# Designing a minibinder against a bacterial pterin pyrophosphokinase

The target is 2-amino-4-hydroxy-6-hydroxymethyldihydropteridine pyrophosphokinase from Betaproteobacteria, an enzyme of folate biosynthesis. The sequence used may be one domain of the full protein.

Target sequence: MRQAYIGLGANQGDLVATLNAAVHSLGSLEQSQFVAASPFYLSAPIEANGPDYLNAVVRIDTDLEPYGLLLHLLEIEMVFGRKRGGGPDARRNAPRSIDLDLLMVGDLIIRSAPLVLPHPRMHERAFVLRPLLDIAPDLTVPGHGPASQLLSRVSDQVVAPFRPKDVAEQPADPDASQGED

The site combines a greasy patch with a charged rim. Leu70, Leu71, Leu74 and Met78 of the target form much of the patch, with Tyr67 and His72 close by. Glu65, Glu75, Glu77 and Asp99 supply negative charge, and a loop through Ala113 and Pro114 offers backbone groups for hydrogen bonding.

The binder is a 65-residue minibinder.

Starting design: QREAEIRYRLAPSRFRDIPNWEDLKRTLLEMGNHIPATVREDGDRLTARLSADGKTLRFVFERER

Folding the sequences together gives this model.
């Protein structure tokens, strides 16, 4: 098995639920073993007018070939991009878009139209490097050097840890007013 | 197998950033050097089937004139 690092990004719908579902899908890939998922981070979009992104990095160990792995990532994105998730809730009408970027597969260097490894821009993106270092603090990016050093070069990019709030733990009561709203 | 139709602006992130029709076609054709792929162009429509590991994905792209 080779180490595969996948970048995750979501900016539409329930971001936490979307990233959690994507982590689960990656951990369920055939010929693969889930190893780690980073904490979640908030970042500004690369495009000027989008909502903020929630980002993470996942490591799997995999026997899938790089282009086959890429096809599996495309499939996950397509499933998330469908109109309506499953279930009876009316809120499911909005698509759950997820961006999955194949960052690295072992020490492979690939330069092709469909796939470039390491990802051609990961070395200049704090929203990749910050979560990557949480799960791989000693990682060296082929052709670019230690990820810790790369992160120090992009310190002007704002990436904030996301903290789920536990505020919902105290809804005052069951809504005892059954017909009273 | 698994099939889905995708419009150009709703494509997976990998394809959204491809700047023009010829680069999209070249990208899909080059995918065929690594996994089973069929690419068909019919006027302003491009259809690609990509297969790996018992899965088949179908992409449909439409060019605005």
């Amino acid at each position: 098995m080779r180490q595969a690092y996948i970048g995750l990004g979501a900016n539409q719908g329930d971001l936490v639920a979307t990233l959690n579902a994507a982590v689960h899908s990656l951990g369920s890939l055939e010929q693969s073993q889930f190893v780690a998922a980073s904490p979640f981070y908030l970042s500004a979009p690369i495009e000027a007018n989008g909502p903020d992104y929630l980002n993470a990095v996942v490591r799997i160990d995999t026997d899938l070939e790089p282009y086959g792995l890429l096809l599996h990532l495309l499939e996950i994105e397509m499933v998330f991009g469908r109109k309506r998730g499953g279930g009876p809730d009316a809120r499911r009408n909005a698509p759950r878009s997820i961006d999955l970027d194949l960052l690295m597969v072992g020490d492979l260097i690939i330069r092709s139209a469909p796939l470039v490894l390491p990802h051609p821009r990961m070395h200049e993106r704090a929203f990749v490097l910050r979560p990557l270092l949480d799960i791989a603090p000693d990682l060296t990016v082929p052709g670019h050097g230690p990820a810790s050093q790369l992160l120090s070069r992009v310190s002007d990019q704002v990436v904030a840890p996301f903290r789920p709030k536990d505020v919902a733990e105290q809804p005052a009561d069951p809504d005892a007013s059954q017909g009273e709203d | 197998q698994r099939e889905a139709e995708i419009r150009y602006r709703l494509a997976p992130s990998r394809f959204r950033d491809i700047p023009n029709w010829e680069d999209l076609k070249r990208t899909l054709l080059e995918m065929g050097n690594h996994i089973p792929a069929t690419v068909r162009e019919d006027g302003d429509r491009l259809t690609a089937r990509l297969s790996a590991d018992g899965k088949t994905l179908r992409f449909v792209f439409e060019r605005e004139r």

Its second and third helices, a strand and the nearby loops covered most of the site. Leu50, Leu57 and Phe59 sat against the greasy patch, Arg16 paired with the target's Asp99, and the binder's Glu30 hydrogen-bonded to the backbone of Ala113. Every structure and every outcome below was computed; nothing was measured in a laboratory. Each trial was compared with the reference, meaning the best design up to that point.

## Trial 1: Pro12Trp + Ser13His + Arg14Met + Phe59Val

This four-part change ranked about level with the starting design, which remained the reference. Pro12, in a loop, had touched Leu74, Glu77 and Met78; Trp12 kept only Met78. At the start of helix 2, Ser13 had hydrogen-bonded to Glu77, and His13 bonded to Asp101 instead. Arg14 gave up hydrogen bonds to the backbone of Ala113 and Pro114, while Met14 settled against Leu70 and Leu74. On strand 3, the smaller Val59 lost most of Phe59's contact. Gains and losses may have offset one another, but the trial cannot separate the four.

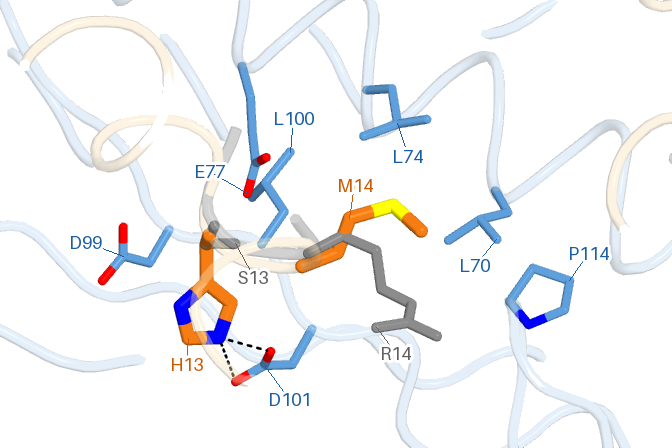
Close-up of Ser13His and Arg14Met near target residues Leu70, Leu74, Glu77, Asp99 and Asp101, with the old side chains in gray, the new ones in orange and the target's residues in blue. Only one of the repeated predictions is pictured each time, with dashes for its possible hydrogen bonds; the text follows the consensus of the predictions, so the two can differ.

## Trial 2: Asp53Trp

This substitution ranked worse and was predicted to diminish binding, so the starting design was still the reference. Asp53 sits in the loop before strand 3. It hydrogen-bonded to the target's His72, but its negative charge lay close to the target's Glu30. Trp53 removed that clash of charges and reached Glu65, Tyr67, Gly68 and Leu71, yet it lost the bond to His72. Contacts from the binder's Phe15 and Thr27 also disappeared, although His34 gained some. A likely reason is that so large a side chain fitted poorly at this polar edge.

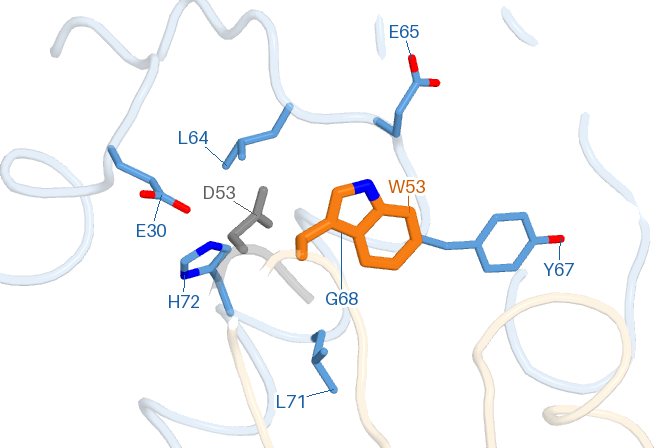
Close-up of Asp53Trp with target residues Glu30, Glu65, Tyr67, Gly68, Leu71 and His72.

## Trial 3: Asp53Gln

At the same position, glutamine ranked better than the reference and was predicted to boost binding. Asp53Gln was carried forward. Gln53 lay against the target's Leu64 and Glu65, and its side chain hydrogen-bonded to the backbone of Glu65. The direct bond from Asp53 to His72 was gone. Glutamine is polar but uncharged, so it probably suited this acidic edge by bonding without adding a negative charge near the target's Glu30.

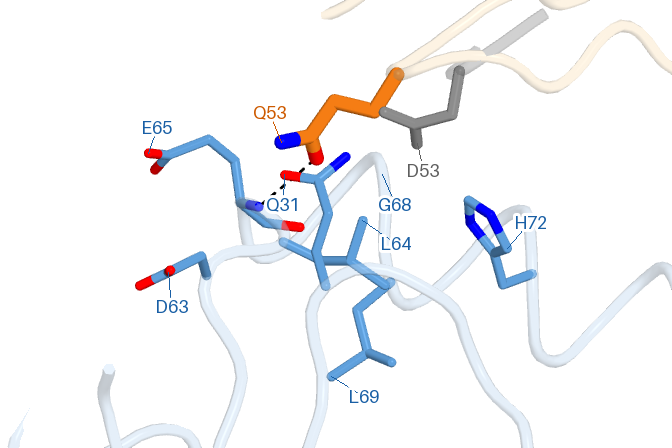
Close-up of Asp53Gln with target residues Leu64, Glu65, Gly68 and His72 among those drawn.

## Trial 4: Lys55Val

This substitution also ranked better, and the new reference carried both Asp53Gln and Lys55Val. Lys55, on strand 3, had formed a salt bridge with the target's Glu75 while lying against Leu71, His72 and Glu75. Val55 touched the same three residues without the salt bridge. Nearby, the backbone of Gln53 now hydrogen-bonded to His72, and Leu57 reached Met78. The greasy valine may simply have matched Leu71 better than a charged lysine did, outweighing the lost ion pair in the prediction.

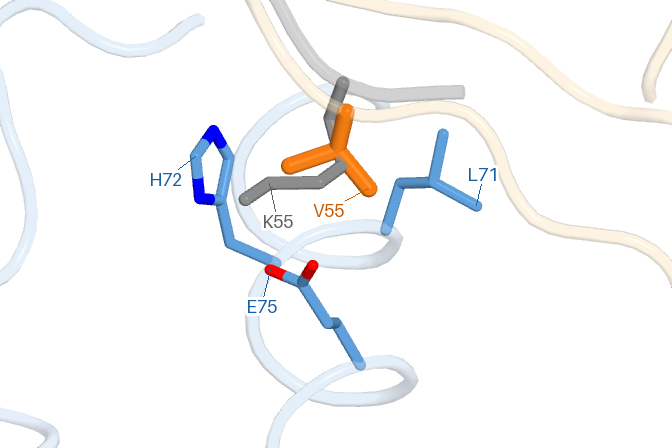
Close-up of Lys55Val with target residues Leu71, His72 and Glu75.

## Trial 5: Arg40Glu

Reversing the charge at position 40 left the ranking about the same, and the reference was unchanged. Arg40 lies on strand 1 and had no steady contact with the target; nor did Glu40. With the side chain away from the interface, even a full charge swap had little to act on.

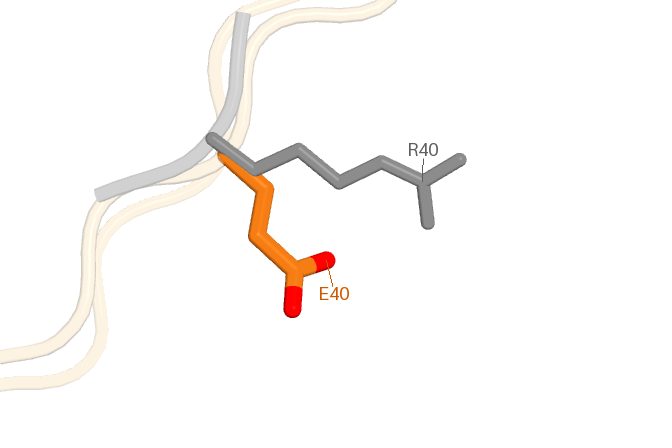
Close-up of Arg40Glu, where no target residue is close enough to be drawn.

## Trial 6: Arg9Gln

The outcome here was again roughly even, and Arg9 stayed in the reference. This residue is in helix 1, and neither the arginine nor the glutamine held a lasting contact with the target. Losing the positive charge therefore made little predicted difference.

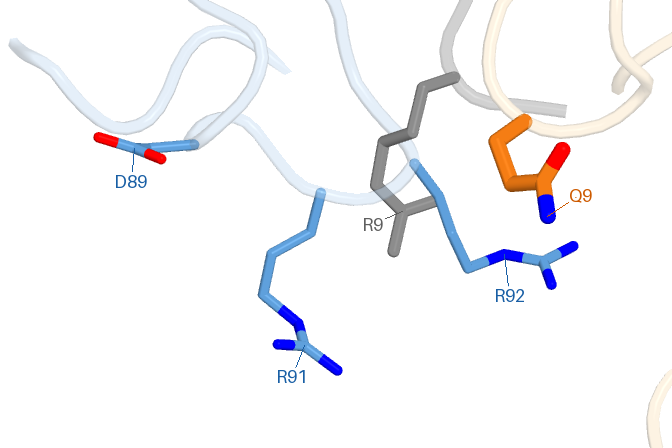
Close-up of Arg9Gln with target residues Asp89, Arg91 and Arg92.

## Trial 7: Ile6Leu + Tyr8Ala + Met31Phe + His34Phe

Together these four substitutions ranked better, and all of them joined the reference. Positions 6 and 8, in helix 1, made no steady target contact before or after. The visible changes were in helix 3. Phe31 kept Met31's place against Leu70 and Pro114. His34 had touched and hydrogen-bonded to Tyr67; Phe34 gave up that bond but spread over Tyr67, Ser112 and Pro114. Contacts from Pro12 to Met78 and from Ile35 to Leu71 appeared, while Phe59 lost Leu74. The additional aromatic surface may have helped, but this trial cannot assign the predicted gain to any one edit.

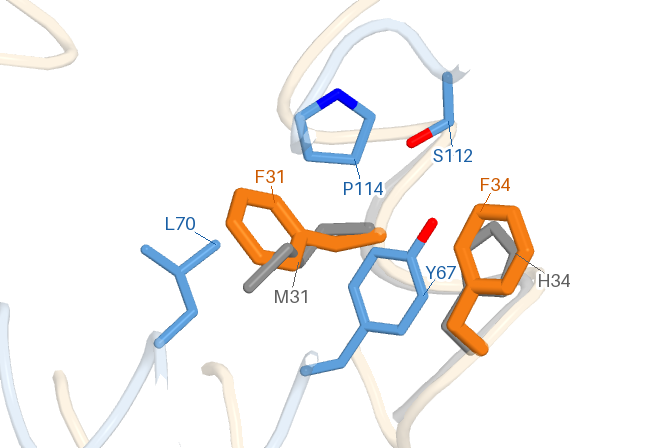
Close-up of Met31Phe and His34Phe with target residues Tyr67, Leu70, Ser112 and Pro114.

## Trial 8: Phe34His

Putting histidine back at position 34, with the other three edits in place, ranked about the same as the reference, which kept Phe34. His34 recovered its hydrogen bond to Tyr67 but lost contact with Ser112 and Pro114. Both side chains are aromatic, and the exchange of a polar bond for greasy contact looked nearly even. The previous trial's gain therefore cannot be credited to Phe34 alone.

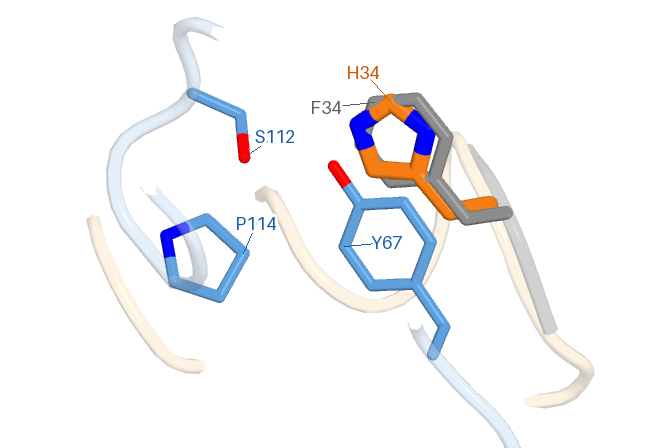
Close-up of Phe34His with target residues Tyr67, Ser112 and Pro114.

## Trial 9: Leu10Met + Arg26Met + Ile35Leu + Leu57Ile

This set ranked worse and was left out of the reference. Leu10 and Met10 had no steady target contact, and Arg26's faint touch on Ala113 vanished with methionine. In the loop after helix 3, Ile35 had rested on Leu71, whereas Leu35 moved to Tyr67. Ile57 kept all of Leu57's contacts, with Leu71, Leu74, Glu75 and Met78, and Phe59 regained Leu74. All four substitutions are mild, and the contacts do not show which was responsible for the drop.

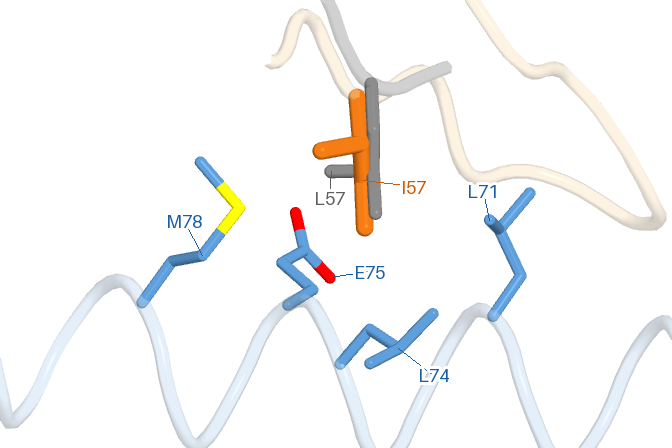
Close-up of Leu57Ile with target residues Leu71, Leu74, Glu75 and Met78.

## Trial 10: Thr27Val

Valine at position 27 came out about level, so threonine was retained. In helix 3, both side chains lay against Ala113 and Pro114. The binder's Glu30 lost its contact with Pro114 but nothing else listed there. Threonine and valine are similar in size, which may be what counts most at this spot.

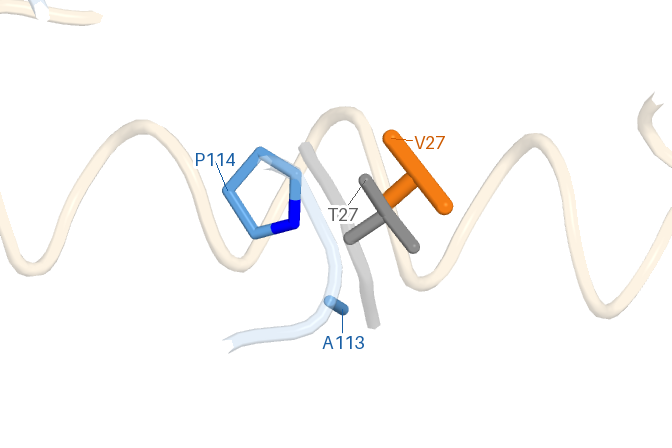
Close-up of Thr27Val with target residues Ala113 and Pro114.

## Trial 11: Phe59Tyr

Adding a hydroxyl group to Phe59 was predicted to diminish binding, and the reference kept phenylalanine. Both aromatic rings touched Met78 from strand 3. With Tyr59, however, Pro12 lost its contact with Met78 and Ser13 lost its backbone hydrogen bond to Glu77, while Gln53 gained contact with Gly68. A polar group beside greasy Met78 is a plausible cost, since tyrosine gained no hydrogen bond in return.

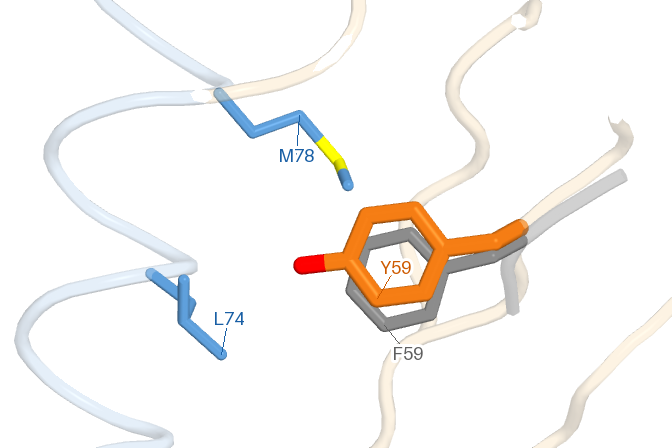
Close-up of Phe59Tyr with target residues Leu74 and Met78.

## Trial 12: Gly54Tyr

This substitution ranked worse, and Gly54 was kept. The glycine, in the loop beside Gln53, had only a faint contact with the target's Glu30. Tyr54 reached the target's Glu30, Gln31 and Leu64 and hydrogen-bonded to Gln31, while Phe59 regained Leu74. On contacts alone this should have looked like an improvement, so they do not explain the result.

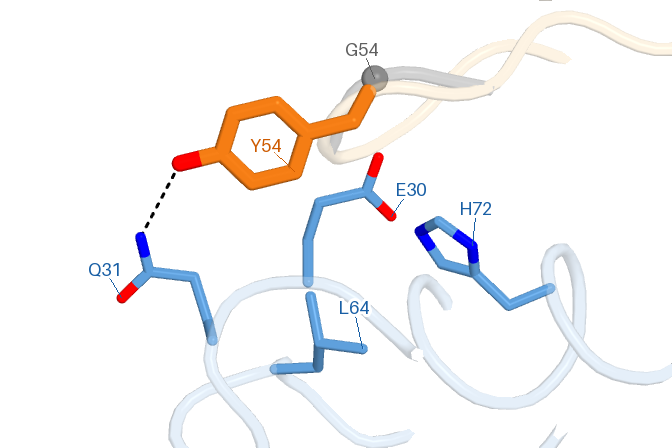
Close-up of Gly54Tyr with target residues Glu30, Gln31, Leu64 and His72.

## Trial 13: Arg14Thr

Shortening Arg14 changed the ranking little, and the arginine stayed. In the reference this helix 2 residue lay against Leu70, without the backbone hydrogen bonds seen in the starting design. Thr14 made only slight contact with Leu70, Leu74 and Pro114. The small predicted effect suggests that Arg14 contributed little by this stage.

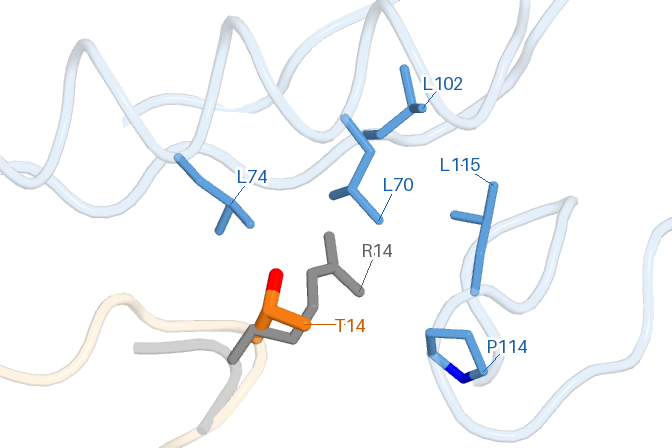
Close-up of Arg14Thr with target residues Leu70, Leu74 and Pro114 among those drawn.

## Trial 14: Leu10Met + Glu30Leu + Leu57Tyr + Phe59Met

This combination ranked far worse, and none of it was kept. The model no longer settled on a trustworthy placement, so there are no new contacts to compare. In the reference, the binder's Glu30 hydrogen-bonded to the backbone of Ala113, Leu57 covered Leu71, Leu74, Glu75 and Met78, and Phe59 touched Met78. Disturbing three contact positions at once may have been too much, but the share of each is unknown.

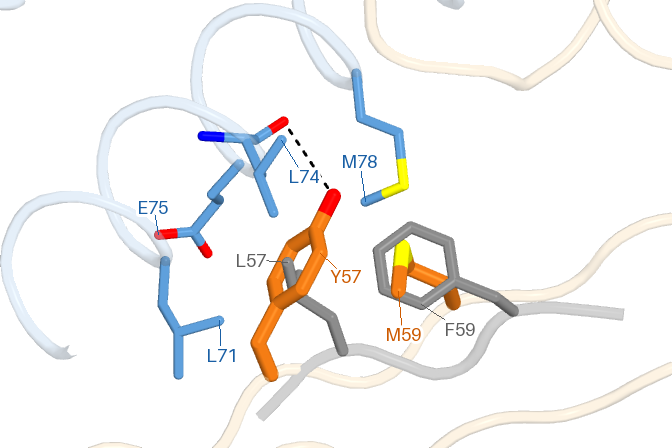
Close-up of Leu57Tyr and Phe59Met with target residues Leu71, Leu74, Glu75 and Met78.

## Trial 15: Glu30Asp + Ser51Arg + Val55Ser + Arg58Gln

Here too the design ranked far worse, and the reference stood. Again the predicted complex was too uncertain to read new contacts from. Asp30 kept the negative charge of the binder's Glu30 on a shorter side chain, and Ser55 replaced greasy Val55 with something small and polar. Ser51 and Arg58 had made only faint contacts, with Leu71 and Met78. Losing reach at 30 and greasiness at 55 could both have hurt, though the trial isolates neither.

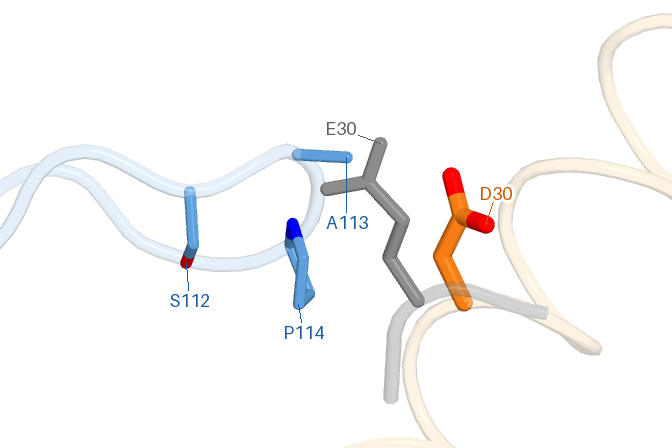
Close-up of Glu30Asp on the binder with target residues Ser112, Ala113 and Pro114.

## Trial 16: Asp17Asn

Removing the charge at position 17 ranked about the same, so Asp17 remained. This helix 2 residue had no steady target contact in either form. Ser13's backbone hydrogen bond to Glu77 and Phe34's contact with Pro114 were lost, but the prediction hardly responded.

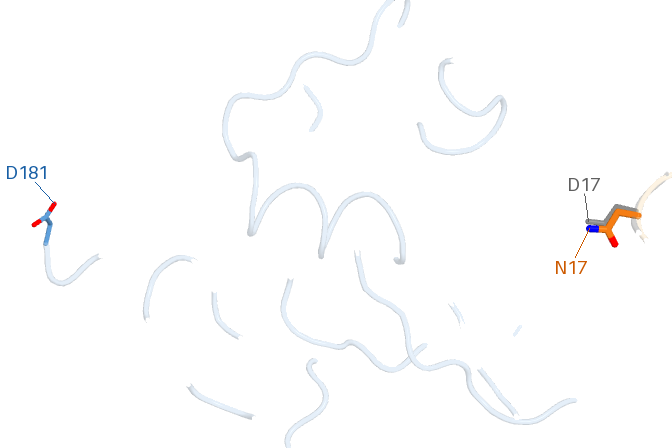
Close-up of Asp17Asn with target residue Asp181.

## The final design

The best design overall was the reference set in trial 7: the starting sequence with Ile6Leu, Tyr8Ala, Met31Phe, His34Phe, Asp53Gln and Lys55Val. It ranked far better than the start, with a confidently predicted interface.

Final design: QREAELRARLAPSRFRDIPNWEDLKRTLLEFGNFIPATVREDGDRLTARLSAQGVTLRFVFERER

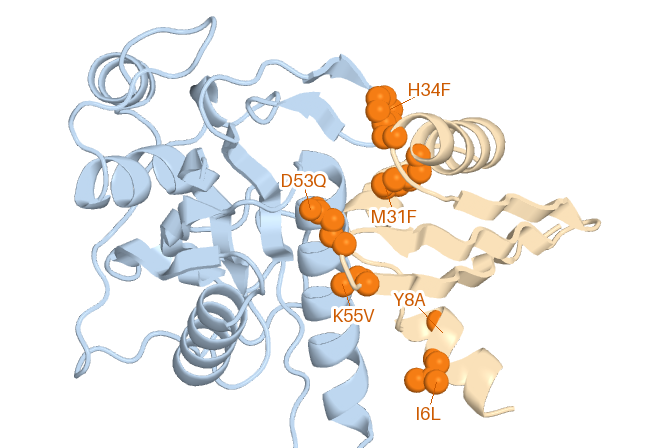
The whole final complex, with the target in pale blue, the binder in pale orange and the side chains that differ from the start as orange spheres.

## What this target wants from a binder

The predictions favor a greasy core facing Leu70, Leu71, Leu74 and Met78. On strand 3, valine at 55 was favored over lysine, even at the cost of a salt bridge, and phenylalanine at 59 over tyrosine. Leucine at 57 covers the center of the patch; its replacements appeared only in sets that ranked lower, so its own weight is unproven.

At position 53, the predictions favor a medium-sized, polar, uncharged side chain: glutamine ranked above aspartate, and tryptophan below it. Glycine is the safer choice next door at 54, since tyrosine ranked worse despite its extra contacts.

In helix 3, phenylalanine at 31 belongs to a favored set but was never tested alone. Position 34 accepts phenylalanine or histidine, and position 27 threonine or valine. The binder's Glu30, bonded to the backbone of Ala113, is best kept, although it was changed only alongside other residues. Position 14 looks tolerant, and single changes at 9, 17 and 40, away from steady contact, mattered little.

The main things to avoid are negative charge near the target's Glu30, polar groups against Met78, and several simultaneous changes to the core contacts. A new contact or salt bridge is not, by itself, a sign of a better predicted binder.